A binder for the tail terminator faced a chemically mixed site, where charged, aromatic and aliphatic side chains lay close together on helices and loops. Covering the nonpolar groups also meant taking water from their polar neighbors, which would then need new partners. The binder here was a 117-residue nanobody, numbered sequentially along its chain. All structures were computed, and each outcome reflects a prediction about the interface rather than a measured affinity.

Target sequence: MSARHFIYGSMVEDSELLELVGELNPRIFAKKTMTSSKEIHPFIVYKLGNETLEVANEEWEASRQFFQIWVHDYHDSDTGDYETIDKVIERLRKIFYLKNSKEEGVWITNWVETSQDLNDDTLNTLFKYVRFQLIRRAQ

Starting nanobody: QVQLQESGGGLVQPGGSLRLSCAASGSISDYDLVGWYRQAPGKQREPVAISTRGGRTNYAEPVKGRFTISRDNAQNKVYLQMNSLKPEDTAVYYCWLRSDWDPGESWGQGTQVTVSS

The predicted pose of the binder on its target:
Amino acid sequence: MSARHFIYGSMVEDSELLELVGELNPRIFAKKTMTSSKEIHPFIVYKLGNETLEVANEEWEASRQFFQIWVHDYHDSDTGDYETIDKVIERLRKIFYLKNSKEEGVWITNWVETSQDLNDDTLNTLFKYVRFQLIRRAQ
Amino acid sequence: QVQLQESGGGLVQPGGSLRLSCAASGSISDYDLVGWYRQAPGKQREPVAISTRGGRTNYAEPVKGRFTISRDNAQNKVYLQMNSLKPEDTAVYYCWLRSDWDPGESWGQGTQVTVSS
């Protein structure tokens, strides 16, 4: 199983996150969204970074890979501030707090950083991102 | 891409029950979400129920307690048990799968459910 399945799966299995981004059609995307639905606020985009060797010995290898999660929300609503975005980010930090998975070979996740308040003029959204790392058995 | 075929729709009286089935051409256990949507005449398609790969289920408020989603990973089928049906449940019901790849969705062709006296 891949790190991508681990990251997405961890998010959609969390009921509190789904309450924020859509319980029945969660707005969590690995690429840019093509949907024009405006009913669900906020939405999440995530992306994996380079996978690099962390440690190797004669029995196994472990890799390190950063992943970043952007949380967007429309800024023209009554809740068009960063409060909802911060709730989503706080939930993401709990989901990936020292998380492991034997099934996906993930040994641990660590929080790395949370961004300042940002704007996306192309999407007309407010956003922040949070960055994590994961360490997993490479094979 | 997995192909989906729904069955089990039909005409039923209020208070009756139906069980919808969705047959997939490939493994459904590889998908992060499976579910059902419906579209009533003149309305937008709306989600009804989902099941995650980990077994969590969520339901739209109007159907909670009356509808049950289930899956059979060995036979690659998804089911929707619909009990205590009401005229408001009249719609075309669509089977749906979603993976962690592109924000693409796989849809079935739909099956008509009509609840009428």
């Amino acid at each position: 199983m891949s790190a991508r399945h681990f990251i997405y799966g961890s998010m959609v299995e969390d009921s509190e996150l789904l309450e924020l981004v859509g319980e029945l059609n969660p707005r969590i995307f690995a690429k840019k969204t093509m949907t024009s639905s405006k009913e669900i606020h906020p939405f999440i985009v995530y992306k994996l970074g380079n996978e690099t060797l962390e440690v190797a010995n004669e029995e196994w290898e472990a890799s390190r890979q950063f992943f970043q999660i952007w949380v967007h929300d429309y800024h023209d609503s009554d809740t068009g501030d960063y409060e909802t975005i911060d709730k989503v980010i706080e939930r993401l930090r709990k989901i990936f707090y020292l998380k492991n998975s034997k099934e996906e070979g993930v040994w641990i996740t660590n929080w790395v950083e949370t961004s300042q308040d940002l704007n996306d003029d192309t999407l007309n959204t407010l956003f922040k991102y949070v960055r994590f790392q994961l360490i997993r058995r490479a094979q | 891409q997995v192909q989906l075929q729904e069955s089990g729709g039909g005409l039923v009286q209020p208070g009756g029950s139906l069980r919808l089935s969705c047959a997939a051409s490939g493994s459904i256990s590889d998908y992060d979400l499976v579910g059902w949507y419906r579209q009533a005449p003149g309305k937008q398609r709306e989600p009804v129920a989902i099941s995650t790969r980990g077994g969590r289920t969520n339901y739209a408020e109007p159907v909670k307690g009356r509808f049950t989603i289930s899956r059979d990973n060995a036979q690659n089928k998804v089911y929707l048990q619909m009990n205590s049906l009401k005229p408001e449940d009249t719609a075309v019901y669509y089977c749906w799968l979603r993976s962690d790849w592109d924000p693409g969705e796989s849809w079935g062709q739909g099956t008509q459910v009509t609840v009428s006296s």

Each trial edited the baseline, the best design up to that point, and was compared with it.

## Trial 1: L33I, G54P, R98K

With L33I, G54P and R98K, the design scored far below the baseline. Leu33 in CDR1 had packed against the target's Val12 and Pro26, and the backbone of Gly54 in CDR2 had hydrogen-bonded to target Glu13. Arg98 in CDR3 had bonded to the target's Tyr8 and Asn25 and to the backbone of Pro26 and Ile28. Proline lacks a backbone NH and lysine has fewer donors than arginine, but the variant could not be placed reliably, and no single edit could be blamed.

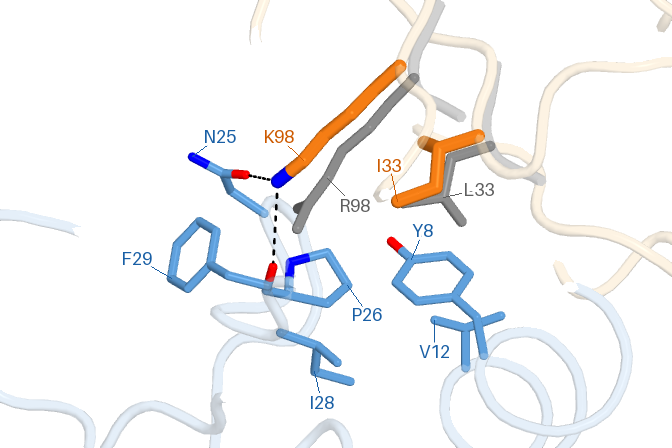
R98K and L33I near target Tyr8, Val12, Asn25 and Pro26, with old side chains in gray, new ones in orange and target residues in blue. In every panel, a dashed line is a polar contact in that particular model; a bond that most other predictions lack is treated as absent in the text.

## Trial 2: R53L

R53L, in CDR2, was predicted to bind more weakly. Arg53 had hydrogen-bonded to target His5, which a leucine side chain cannot do. No dependable binding mode emerged, so a preference for a polar residue here remained an inference.

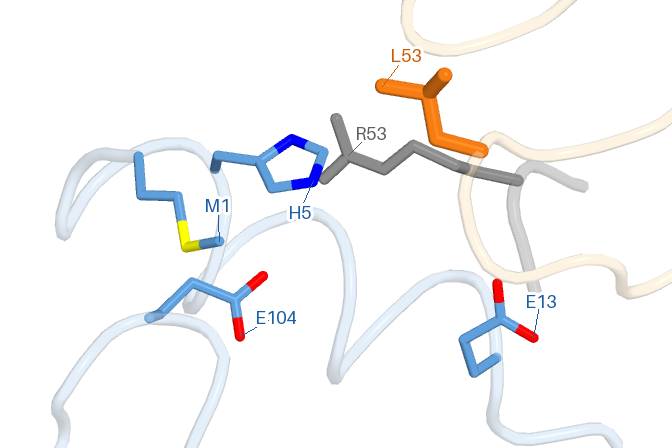
R53L with target Met1, His5, Glu13 and Glu104.

## Trial 3: G54M

G54M left the predicted affinity about the same. Met54 kept the backbone hydrogen bond to target Glu13 and added packing against it, while the binder's Asp100 lost its packing and a hydrogen bond with target His5. Position 54 apparently had room for a side chain without needing one.

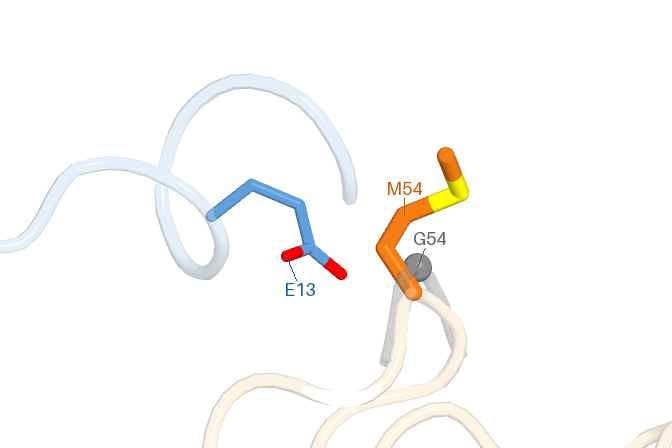
G54M beside target Glu13.

## Trial 4: G55H, Y59W, R98I

The calculation strongly disfavored G55H, Y59W and R98I together. In CDR2, Gly55 had only grazed target Glu13, and Tyr59 target Leu24. Isoleucine could supply none of the Arg98 side chain's hydrogen bonds, though the two enlarged CDR2 residues might also have interfered. The modelled complex was too uncertain to separate these explanations.

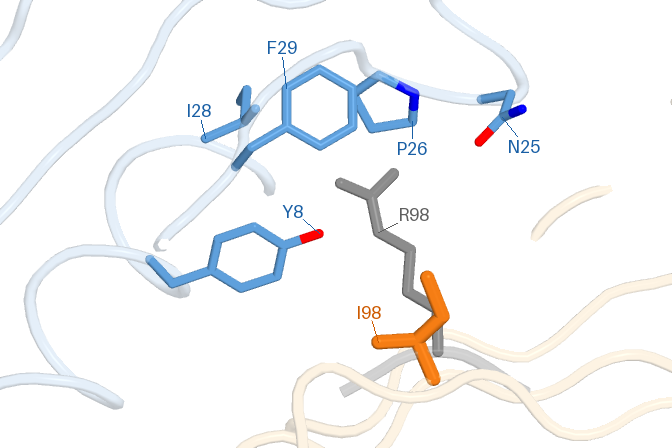
R98I, with the variant laid onto the baseline's pose, among target Tyr8, Asn25, Pro26, Ile28 and Phe29.

## Trial 5: I50F

Predicted affinity was lower with I50F. Ile50 in CDR2 had packed against target Leu24, and the variant had no well-defined position on the target. Phenylalanine preserved the hydrophobic character, so its large, rigid ring may have been too much for the space.

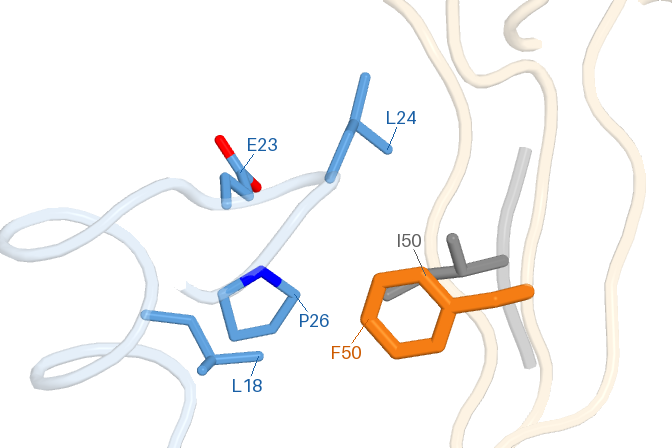
I50F with target Leu18, Glu23, Leu24 and Pro26.

## Trial 6: D32T, I50L, R98Y

The combination of D32T, I50L and R98Y scored level with the baseline. Thr32 in CDR1 packed on target Tyr8 as aspartate had, and Leu50 still met target Leu24. Tyr98 replaced the arginine's hydrogen bonds with packing on Tyr8. Elsewhere, binder Arg53 gained a salt bridge to target Glu103, and binder Asp100 gave up part of its contact with His5 while bonding to target Tyr46. Arg98 was therefore replaceable, at least alongside these edits.

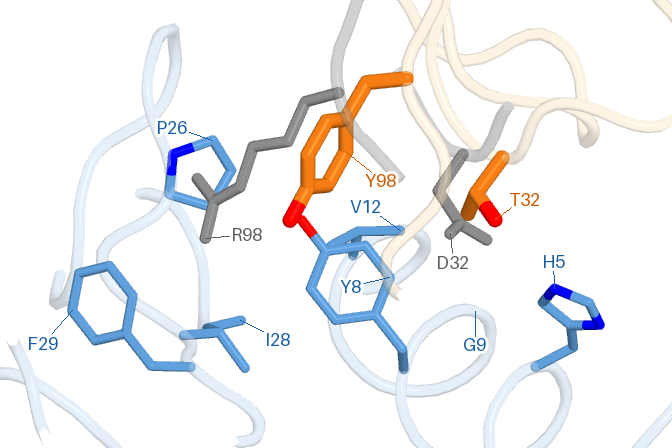
R98Y and D32T near target His5, Tyr8, Val12 and Pro26.

## Trial 7: N58Y

N58Y, in CDR2, made no appreciable difference to predicted binding. A hydrogen bond to the backbone of target Glu23 gave way to packing on Leu18 and Glu23. The binder's Arg53 gained a backbone bond to target Glu13, and its Asp100 again traded some His5 contact for a bond to Tyr46. These exchanges seemed to balance.

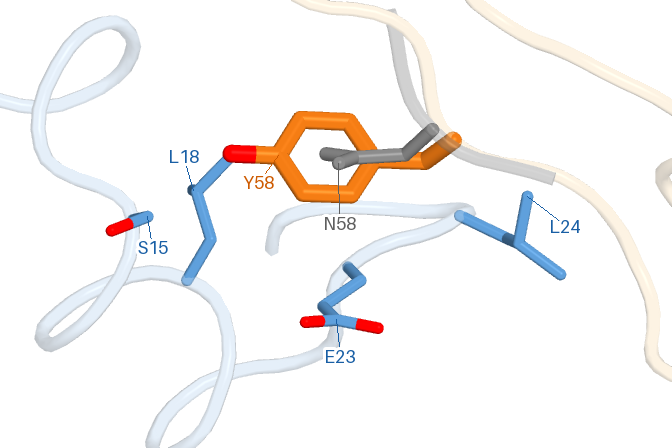
N58Y with target Ser15, Leu18, Glu23 and Leu24.

## Trial 8: N58K, D100S, P103A

N58K, D100S and P103A together were neither favored nor disfavored. Lys58 lost the bond to target Glu23. In CDR3, Asp100 had packed on the target's Arg4, His5 and Tyr8 and hydrogen-bonded to His5, whereas Ser100 kept only the Tyr8 packing and added a backbone bond to Tyr46. Ala103 just brushed target Lys32, and binder Arg98 lost its bond to Ile28. The lost polar contacts may have contributed little. The baseline was still the starting design.

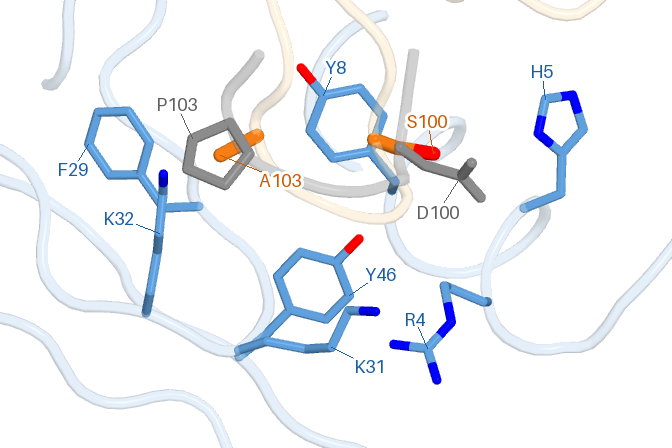
D100S and P103A near target Arg4, His5, Tyr8, Lys32 and Tyr46.

## Trial 9: D100P

The D100P variant was predicted to bind more tightly and became the baseline. Pro100 retained the packing on target Arg4, His5 and Tyr8 without the aspartate's hydrogen bonds. Binder Asp30 in CDR1 gained a backbone bond to His5, while Arg98 lost its bond to target Ile28. Proline may have stiffened CDR3 and spared the cost of partly burying a carboxylate, while covering more of the helix than serine had.

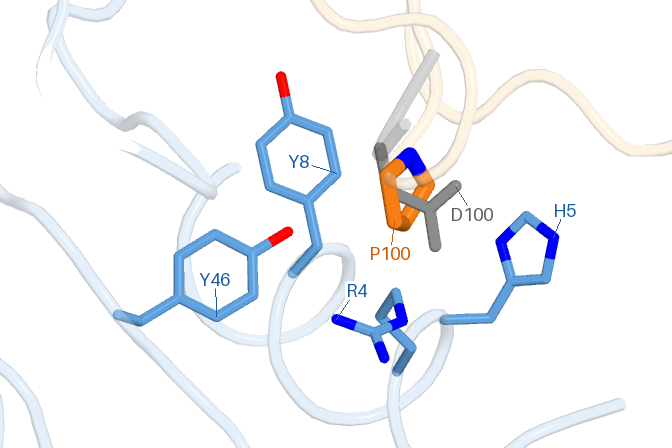
D100P with target Arg4, His5, Tyr8 and Tyr46.

## Trial 10: D32H, S99G, D102P

Adding D32H, S99G and D102P gave a design that scored above the baseline, and all three were carried forward. Asp32 had by then been bonding to target His5 and packing on Tyr8. His32 bonded to the His5 backbone and packed along His5, Tyr8, Gly9 and Val12. In CDR3, Gly99 lightly touched Tyr8, and position 102 had no lasting contact before or after. The binder's Arg53 gained a salt bridge to target Glu103, and its Asp30 switched from bonding to packing with His5. The histidine's broader coverage was a plausible cause, but the CDR3 edits could also have helped by reshaping the loop.

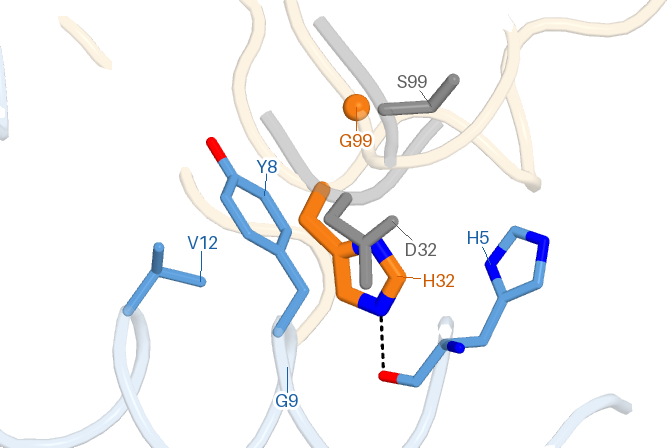
D32H and S99G beside target His5, Tyr8, Gly9 and Val12.

## Trial 11: G54M

On the new baseline, G54M scored about the same as its parent. Methionine again preserved the backbone bond to target Glu13 and packed against that residue, this time with no losses elsewhere. The extra contact brought no evident benefit and was not adopted.

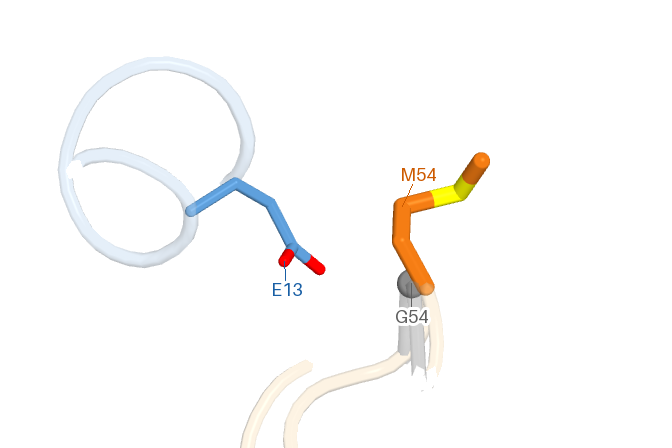
G54M next to target Glu13.

## Trial 12: W101E

The calculation favored W101E, which joined the baseline. Trp101 in CDR3 had packed on target Arg4, whereas Glu101 packed on target Ala30. Binder Trp96 gained contact with target Asn25, and Arg98 recovered its bond to the Ile28 backbone. No salt bridge to Arg4 appeared, so direct charge pairing did not explain the gain. Removing the bulky indole may have let CDR3 settle against the target's loop.

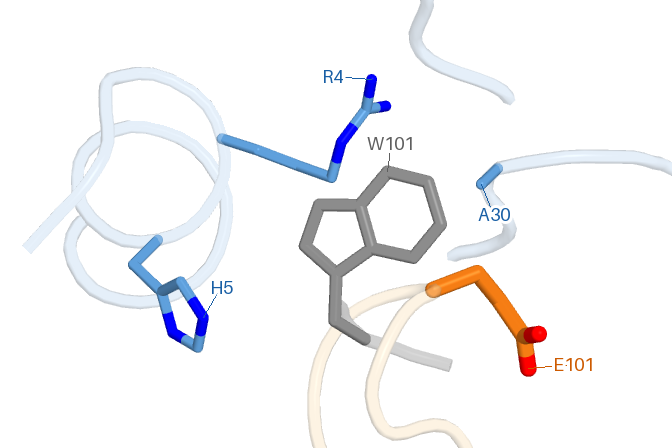
W101E with target Arg4, His5 and Ala30.

## Trial 13: G99I

Predicted affinity was far lower with G99I. Gly99 had scarcely contacted target Tyr8, and Ile99 made no persistent contact at all, yet its neighbors were disturbed. The binder lost the Arg98 bond to Tyr8, the Trp96 packing on Asn25 and the Asp30 packing on His5. A new salt bridge from binder Glu101 to target Arg4 did not compensate. The bulky, β-branched residue probably distorted a loop that had accommodated both serine and glycine.

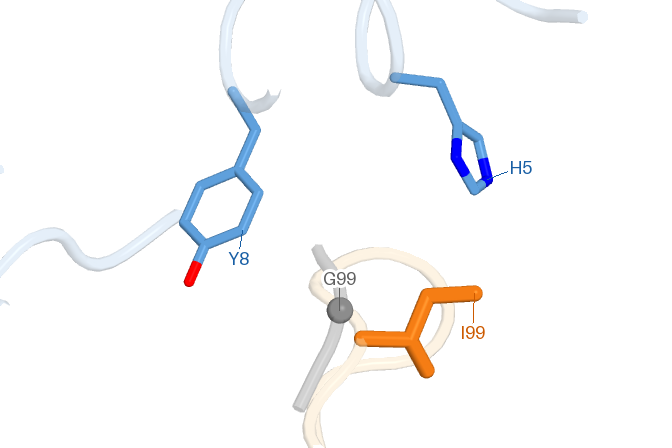
G99I near target His5 and Tyr8.

## Trial 14: I50A

I50A scored on a par with the baseline and was not retained. Ala50 still packed on target Leu24, although binder Asn58 lost its bond to the Glu23 backbone. Taken with the leucine and phenylalanine variants, this suggested that position 50 tolerated a smaller side chain more readily than a larger one.

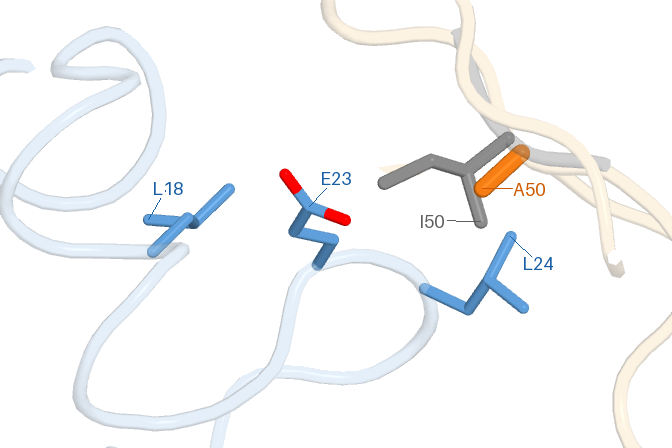
I50A with target Leu18, Glu23 and Leu24.

## Trial 15: R53N, G54N, G99I

A variant carrying R53N, G54N and G99I was predicted to bind much more weakly. Both asparagines kept the backbone bonds to target Glu13, and Asn54 also packed on it, but the salt bridge to Glu103 disappeared. Ile99 again made no stable contact. The binder's Asp30 and Trp96 lost their packing and Arg98 its bond to Ile28, while Glu101 and Pro103 gained packing on target Arg4 and Ala30, respectively. Since G99I alone had caused a large drop, the effect of the asparagines could not be determined.

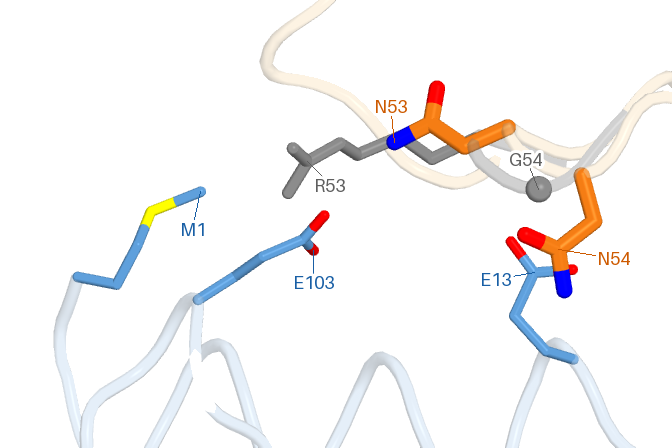
R53N and G54N with target Met1, Glu13 and Glu103.

## The final design

The best design came from trial 12 and carried D32H, S99G, D100P, W101E and D102P. It scored far above the starting nanobody, and its interface was predicted with confidence.

Final sequence: QVQLQESGGGLVQPGGSLRLSCAASGSISDYHLVGWYRQAPGKQREPVAISTRGGRTNYAEPVKGRFTISRDNAQNKVYLQMNSLKPEDTAVYYCWLRGPEPPGESWGQGTQVTVSS

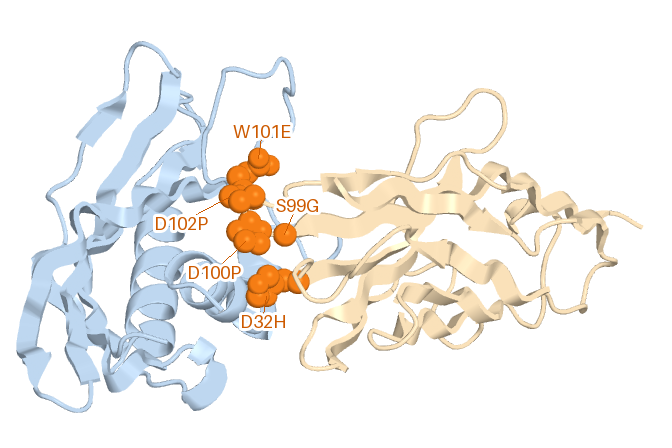
The final complex, with the target in pale blue, the binder in pale orange and the side chains that differ from the start as orange spheres.

The predictions favored covering the target helix from Arg4 to Val12 with compact rings: proline at binder position 100 and, as part of a combined edit, histidine at 32. Leu33 bridged to the target's loop at Pro26, where binder Arg98 bonded to Asn25 and the backbone as well as to Tyr8. Tyrosine was a workable alternative at 98 in one combination.

Target Leu24 met the binder's framework Pro47 and position 50, which suited a small or medium aliphatic residue. Target Glu13 was held by binder Thr52 and the backbone of positions 53 and 54, with Arg53 also reaching target Glu103. Larger side chains at 54 and 58 added nothing clear.

Within CDR3, the calculation preferred a small residue at 99 and glutamate over tryptophan at 101. The edits it disfavored on their own, and so the clearest to avoid, were phenylalanine at 50, leucine at 53 and, most strongly, isoleucine at 99.